Biochemist: The target is a helix-turn-helix domain-containing protein from Barnesiella.

Its sequence is: MTIMTIEELSKKACEIRKKKGLSQYNIWKQGMNFGTVIAIESGKNVNLNNFLKYCEIVGIDVTLEEKE

The starting minibinder is: GIVKNTLRRRVKSKDGKEIVVEFTFEYDPGKKIKEKDLEKVGESLFPTLLKLPELVDDKKEIKEVSKDFDNFLKSLEKIPEAQ

Structural biologist: All the structures and binding effects we discuss are computed predictions, not bench measurements.

Biochemist: Does the binder tolerate E to F at position 35 with K to Y at position 74 without losing affinity?

Structural biologist: No, predicted affinity falls. The edits sit in the binder's first and second helices, respectively. Neither this design nor the start can be placed reliably on the target, so contacts can't explain the loss. The start remains the running best.

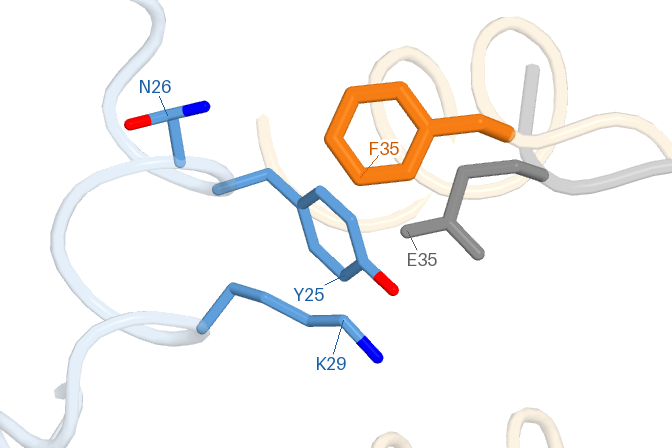
E to F at position 35 is shown with target Y25, N26 and K29, with the old side chain gray, the new one orange and target residues blue. Each close-up shows one of several predicted models, with close polar atoms joined by dashes; a bond that most other predictions lack is treated as absent in the text.

Biochemist: Is the design with E to L at position 35 and F to L at position 46 the better binder?

Structural biologist: No, it is predicted to be worse. The first helix trades a charge and an aromatic ring for leucines, but the docking stays uncertain, leaving no contacts to interpret. Both edits are dropped.

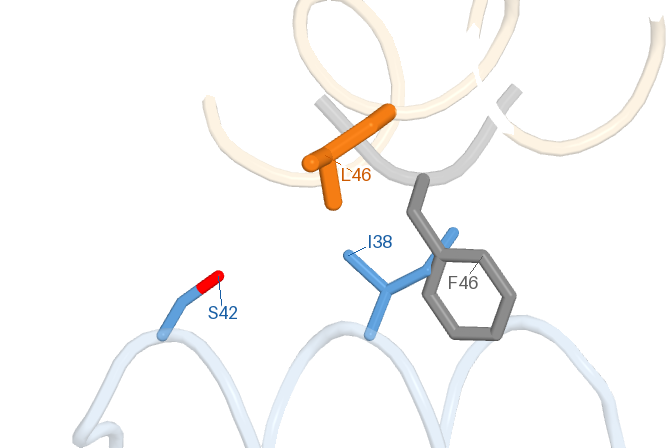
F to L at position 46 is shown with target I38 and S42, the old binder overlaid on the new pose.

Biochemist: Comment on whether E to D at position 43 with P to R at position 80 favours or disfavours binding.

Structural biologist: The pair favours predicted binding and gives the new running best. The binder now adopts a credible pose, with D43 in its first helix hydrogen-bonding to the backbone of target Y25. Its R80 lies near target K29, an unpromising meeting of positive charges, though removing proline may steady the second helix. Neither edit can be credited alone.

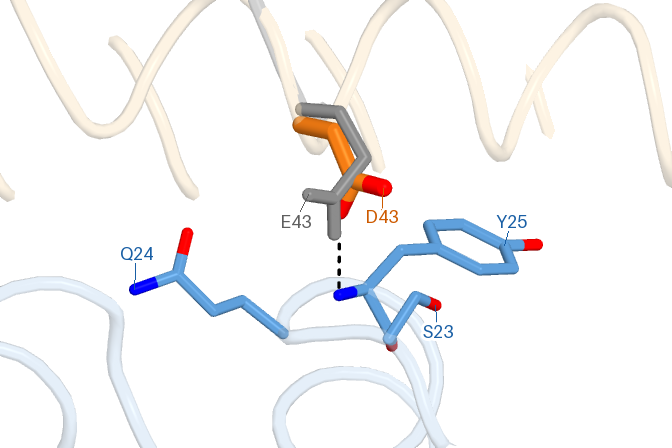
E to D at position 43 appears with target S23, Q24 and Y25.

Biochemist: Does L to P at position 38 disrupt association with the target?

Structural biologist: Yes, modelled association is severely disrupted. Binder L38 rests against target Y25, and with proline there is no dependable pose. Proline lacks a backbone amide hydrogen and probably distorts the first helix. Leucine stays.

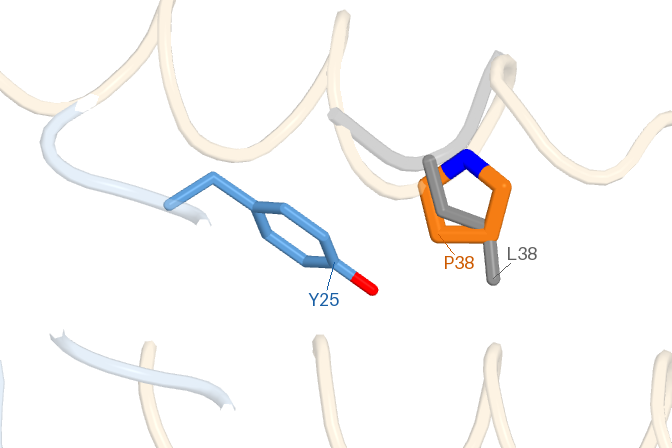
L to P at position 38 appears with target Y25.

Biochemist: With L to K at position 50 and S to A at position 66, does the binder become less sticky toward the target?

Structural biologist: No, it is predicted to be stickier, and both edits carry forward. Binder K50 lies against target I38 as leucine did, presumably using its hydrocarbon stem. In the second helix, A66 gives up serine's hydrogen bond to the backbone of target G35 and only grazes that residue and F34. Meanwhile binder F46 gains contact with target W28. That packing, or alanine's liking for helices, may help.

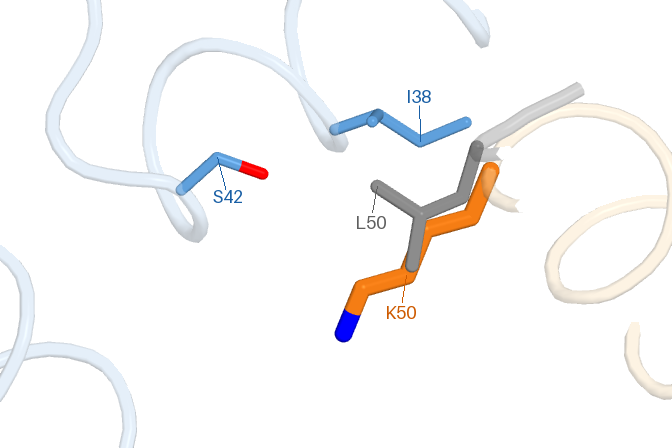
L to K at position 50 is drawn with target I38 and S42.

Biochemist: Are L to P at position 45 and D to M at position 70 tolerated without loss of affinity?

Structural biologist: No, computed affinity drops sharply, and neither is kept. Binder L45 and D70 both press against target F34. D70, in the second helix, also meets target N33 and hydrogen-bonds to W28 and the F34 backbone. After the edits, the pose is uncertain. Methionine is a poor hydrogen-bond partner and proline may kink the first helix, so either could be responsible.

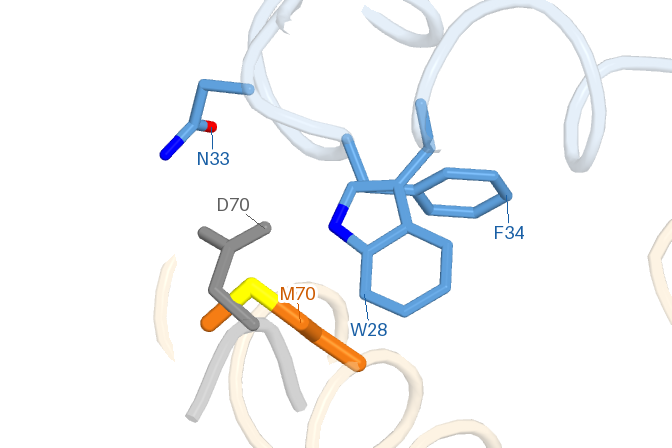
D to M at position 70 is drawn with target W28, N33 and F34.

Biochemist: Do D to E at position 43 and F to Y at position 46 make a better binder?

Structural biologist: No, the prediction is far worse. In the running best, binder F46 nestles among target Q24, W28, F34, V37 and I38, whereas tyrosine keeps only I38. Position 43 goes from brushing target S23 and Y25 to brushing Q24. Binder K50 shifts from target I38 to S42, and binder L73 leaves target Y25. The added hydroxyl may suit this largely nonpolar patch poorly, but the longer acid could contribute. Both are discarded.

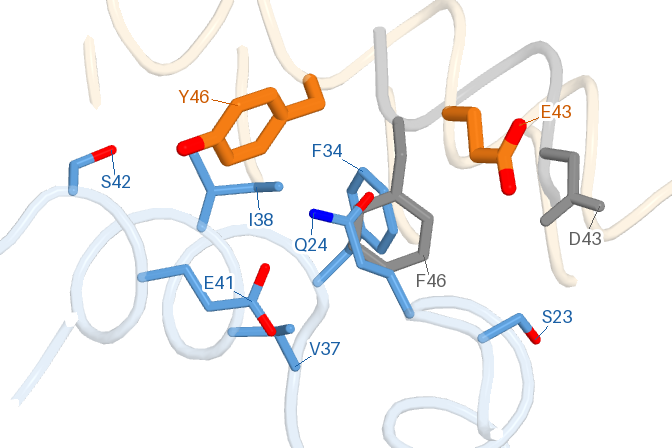
F to Y at position 46 and D to E at position 43 appear with target S23, Q24, F34, V37, I38, E41 and S42.

Biochemist: Does L to M at position 73 favour or disfavour binding?

Structural biologist: It favours binding in the prediction and joins the running best. Both side chains reach from the second helix to target Y25, W28 and F34. Flexible, sulfur-bearing methionine may fit those rings better. The contacts alone don't explain the gain, since binder E35 also stops packing against target Y25, and binder F46 against target W28.

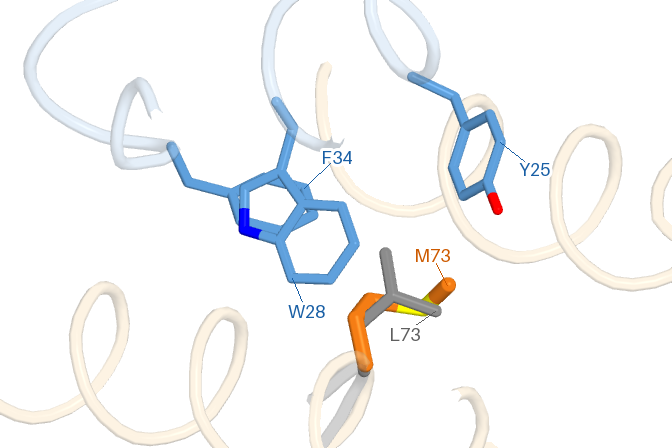
L to M at position 73 is shown with target Y25, W28 and F34.

Biochemist: Does G to W at position 42 disrupt association?

Structural biologist: Yes, predicted association weakens, so glycine stays. This first-helix glycine only skims target Y25 and F34. Tryptophan hydrogen-bonds to target Q24 and spreads over Q24, Y25, W28, F34, V37 and I38, while binder E35 regains Y25. But binder D43 loses its hydrogen bond to the Y25 backbone, and binder F46 loses Q24 and F34. The large ring seems to gain its contacts at its neighbours' expense.

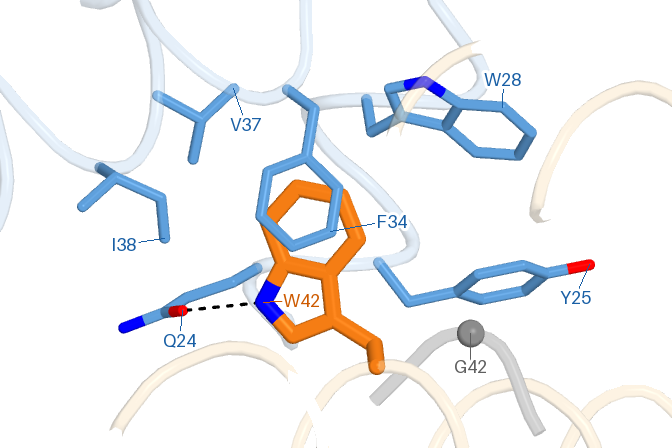
G to W at position 42 is shown with target Q24, Y25, W28, F34, V37 and I38.

Biochemist: With E to Q at position 35, does the binder become less sticky?

Structural biologist: No, it is expected to be about equally sticky, and the running best stands. Binder E35 forms a salt bridge with target K29, while neutral glutamine simply leans against that lysine. This suggests the charge pairing adds little.

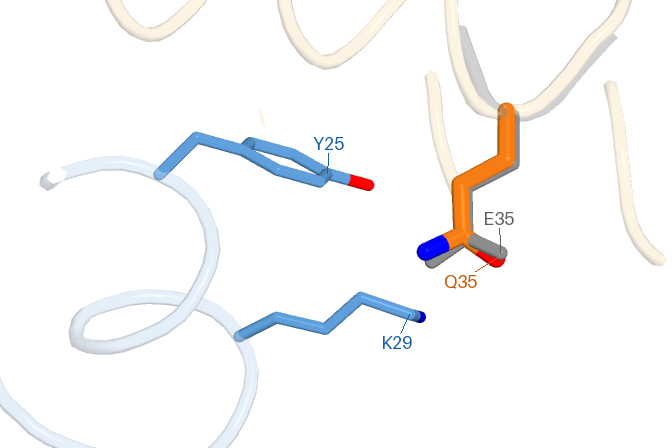
E to Q at position 35 appears with target Y25 and K29.

Biochemist: Can the binder take G to V at position 42 and A to I at position 66 without losing affinity?

Structural biologist: No, the predicted loss is large, and both are dropped. Light touches become firm contacts, with valine against target Q24, Y25 and F34, and isoleucine against target F34 and I38. Binder E35 picks up Y25, but binder D43 loses its backbone hydrogen bond, and binder L45 and L49 come off F34. Extra bulk at either site may prop the helices away from the target.

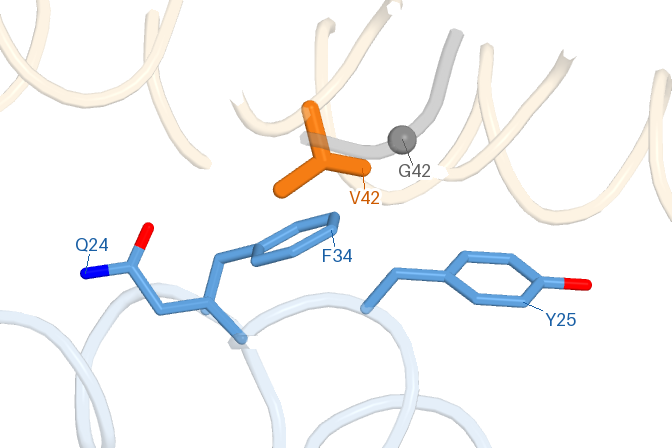
G to V at position 42 appears with target Q24, Y25 and F34.

Biochemist: Is the design with T to E at position 24 and K to N at position 74 the better binder?

Structural biologist: No, it is predicted to be comparable and isn't adopted. Binder position 24, on the second strand, makes no lasting target contact either way. At 74, asparagine lies against target W28 just as lysine does, so that contact apparently needs no positive charge.

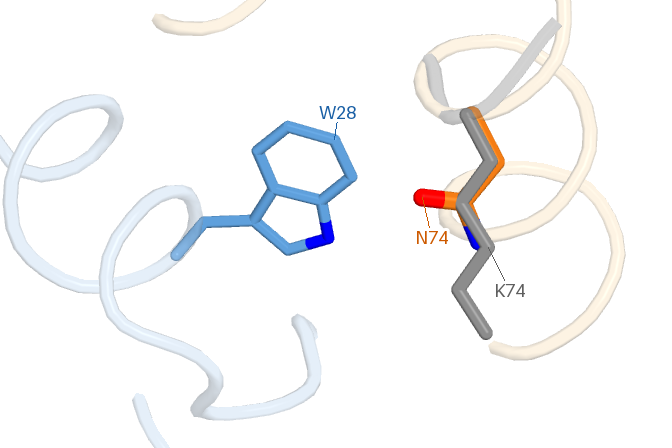
K to N at position 74 is drawn with target W28.

Biochemist: Comment on whether E to S at position 39 with D to Y at position 43 favours or disfavours binding.

Structural biologist: The pair strongly disfavours modelled binding and is set aside. In the first helix, binder E39 hydrogen-bonds to target S23 and lies against S23 and Y25, while binder D43 bonds to the Y25 backbone. With both acids replaced, no reliable pose emerges. Serine may be too short, tyrosine too bulky, or both.

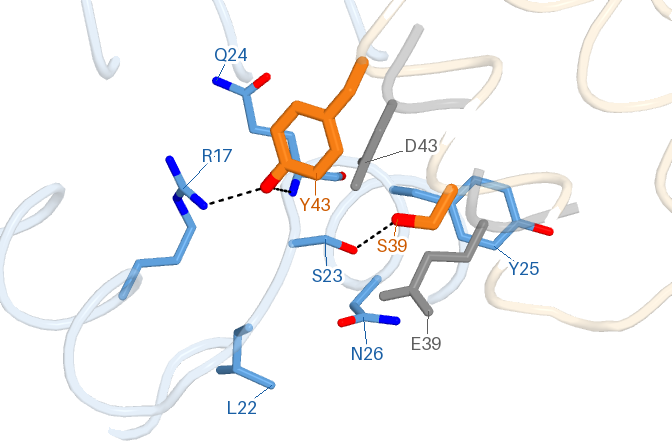
E to S at position 39 and D to Y at position 43 are drawn with target R17, L22, S23, Q24, Y25 and N26.

Biochemist: Does D to F at position 43, on its own, disrupt association?

Structural biologist: Yes, predicted association suffers badly, so aspartate stays. Phenylalanine's ring cannot replace the hydrogen bond to the backbone of target Y25, and the binder's placement becomes uncertain. This single edit suggests that the site needs a small polar partner.

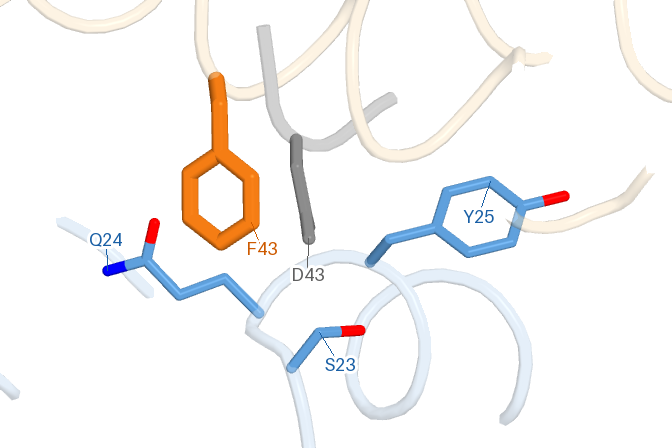
D to F at position 43 is shown with target S23, Q24 and Y25.

Biochemist: With L to F at position 38 and F to Y at position 69, is the binder less sticky?

Structural biologist: Yes, it is computed to be much less sticky, and neither edit is kept. Binder F38 retains leucine's contact with target Y25. In the second helix, Y69 keeps target F34 and adds W28, and binder E35 gains Y25. These contacts don't account for the loss.

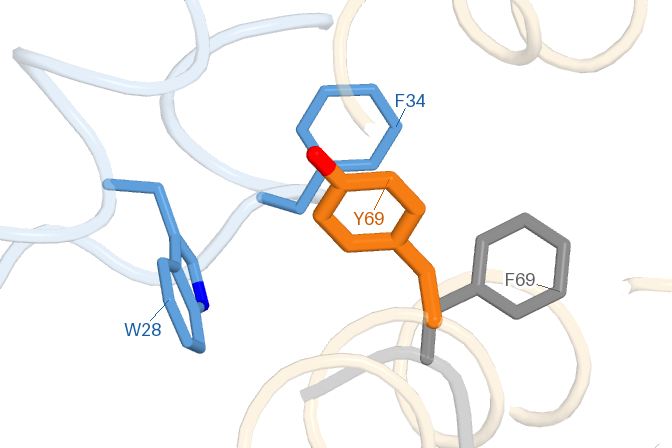
F to Y at position 69 is shown with target W28 and F34.

Biochemist: Is G to S at position 1 tolerated without loss of affinity?

Structural biologist: Yes, predicted affinity is essentially unchanged. This residue sits in a loop at the binder's tip, where neither glycine nor serine steadily touches the target. The running best keeps glycine.

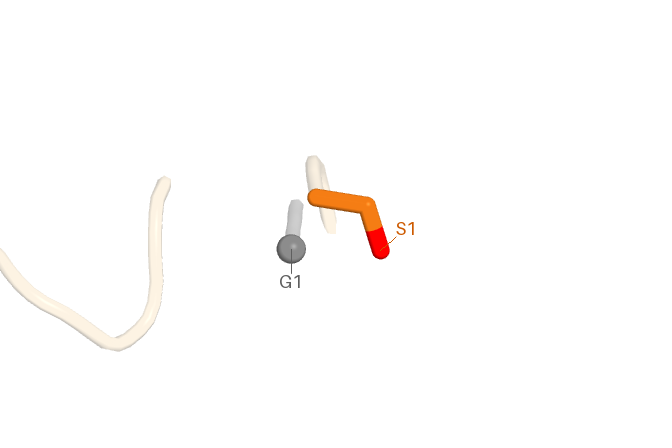
G to S at position 1 is shown, with no target residue near enough to draw.

Biochemist: Do L to R at position 45 and D to R at position 70 make a better binder?

Structural biologist: No, it is predicted to be far worse, and both are rejected. The design has no trustworthy pose. The edits replace leucine's packing against target F34 and aspartate's hydrogen bonds to target W28 and the F34 backbone. Long, positive side chains probably suit neither role, though their effects can't be separated.

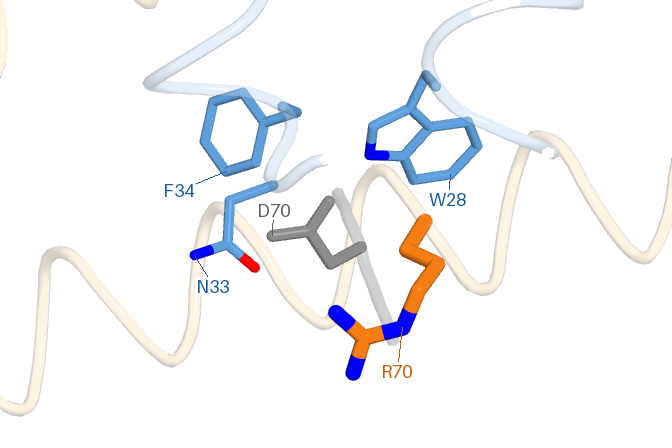
D to R at position 70 appears with target W28, N33 and F34.

Biochemist: Which design is best overall?

Structural biologist: The one combining E to D at position 43, L to K at position 50, S to A at position 66, L to M at position 73 and P to R at position 80. It is predicted to bind far better than the start, with a confidently modelled interface.

Its sequence is: GIVKNTLRRRVKSKDGKEIVVEFTFEYDPGKKIKEKDLEKVGDSLFPTLKKLPELVDDKKEIKEVAKDFDNFMKSLEKIREAQ

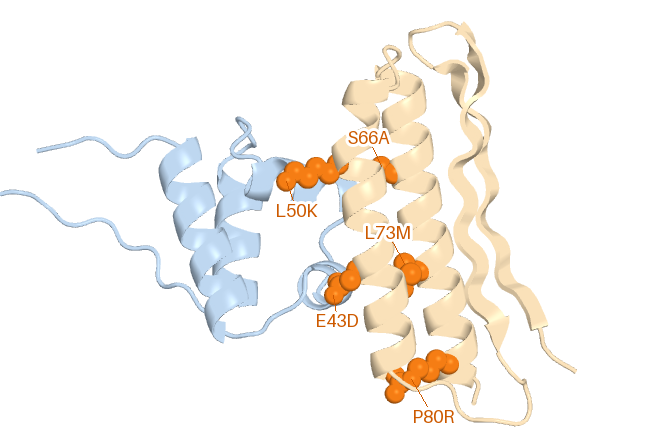
The whole final complex shows the target in pale blue and the binder in pale orange, with side chains that differ from the start as orange spheres.

Biochemist: So what does this target want from a binder?

Structural biologist: The predictions favour two helices laying nonpolar side chains over target Y25, W28, F34, V37 and I38. Binder L38, L45, F46, L49, F69 and M73 supply that surface, with methionine preferred to leucine at 73. Binder K50 and K74 add packing against target I38 and W28, respectively.

Around this patch, they favour acids that accept hydrogen bonds: binder E39 for target S23, binder D43 for the target Y25 backbone, and binder D70 for target W28 and the F34 backbone. Binder E77 also bonds to target Y25 and pairs with K29, though no edit tests it. The charge on binder E35 looks dispensable.

The predictions argue for keeping binder position 42 tiny, and against proline in the first helix or an aromatic ring at 43. Less certainly, because the edits come in pairs, they discourage bulk at 66, tyrosine at 46 or 69, and arginine at 45 or 70.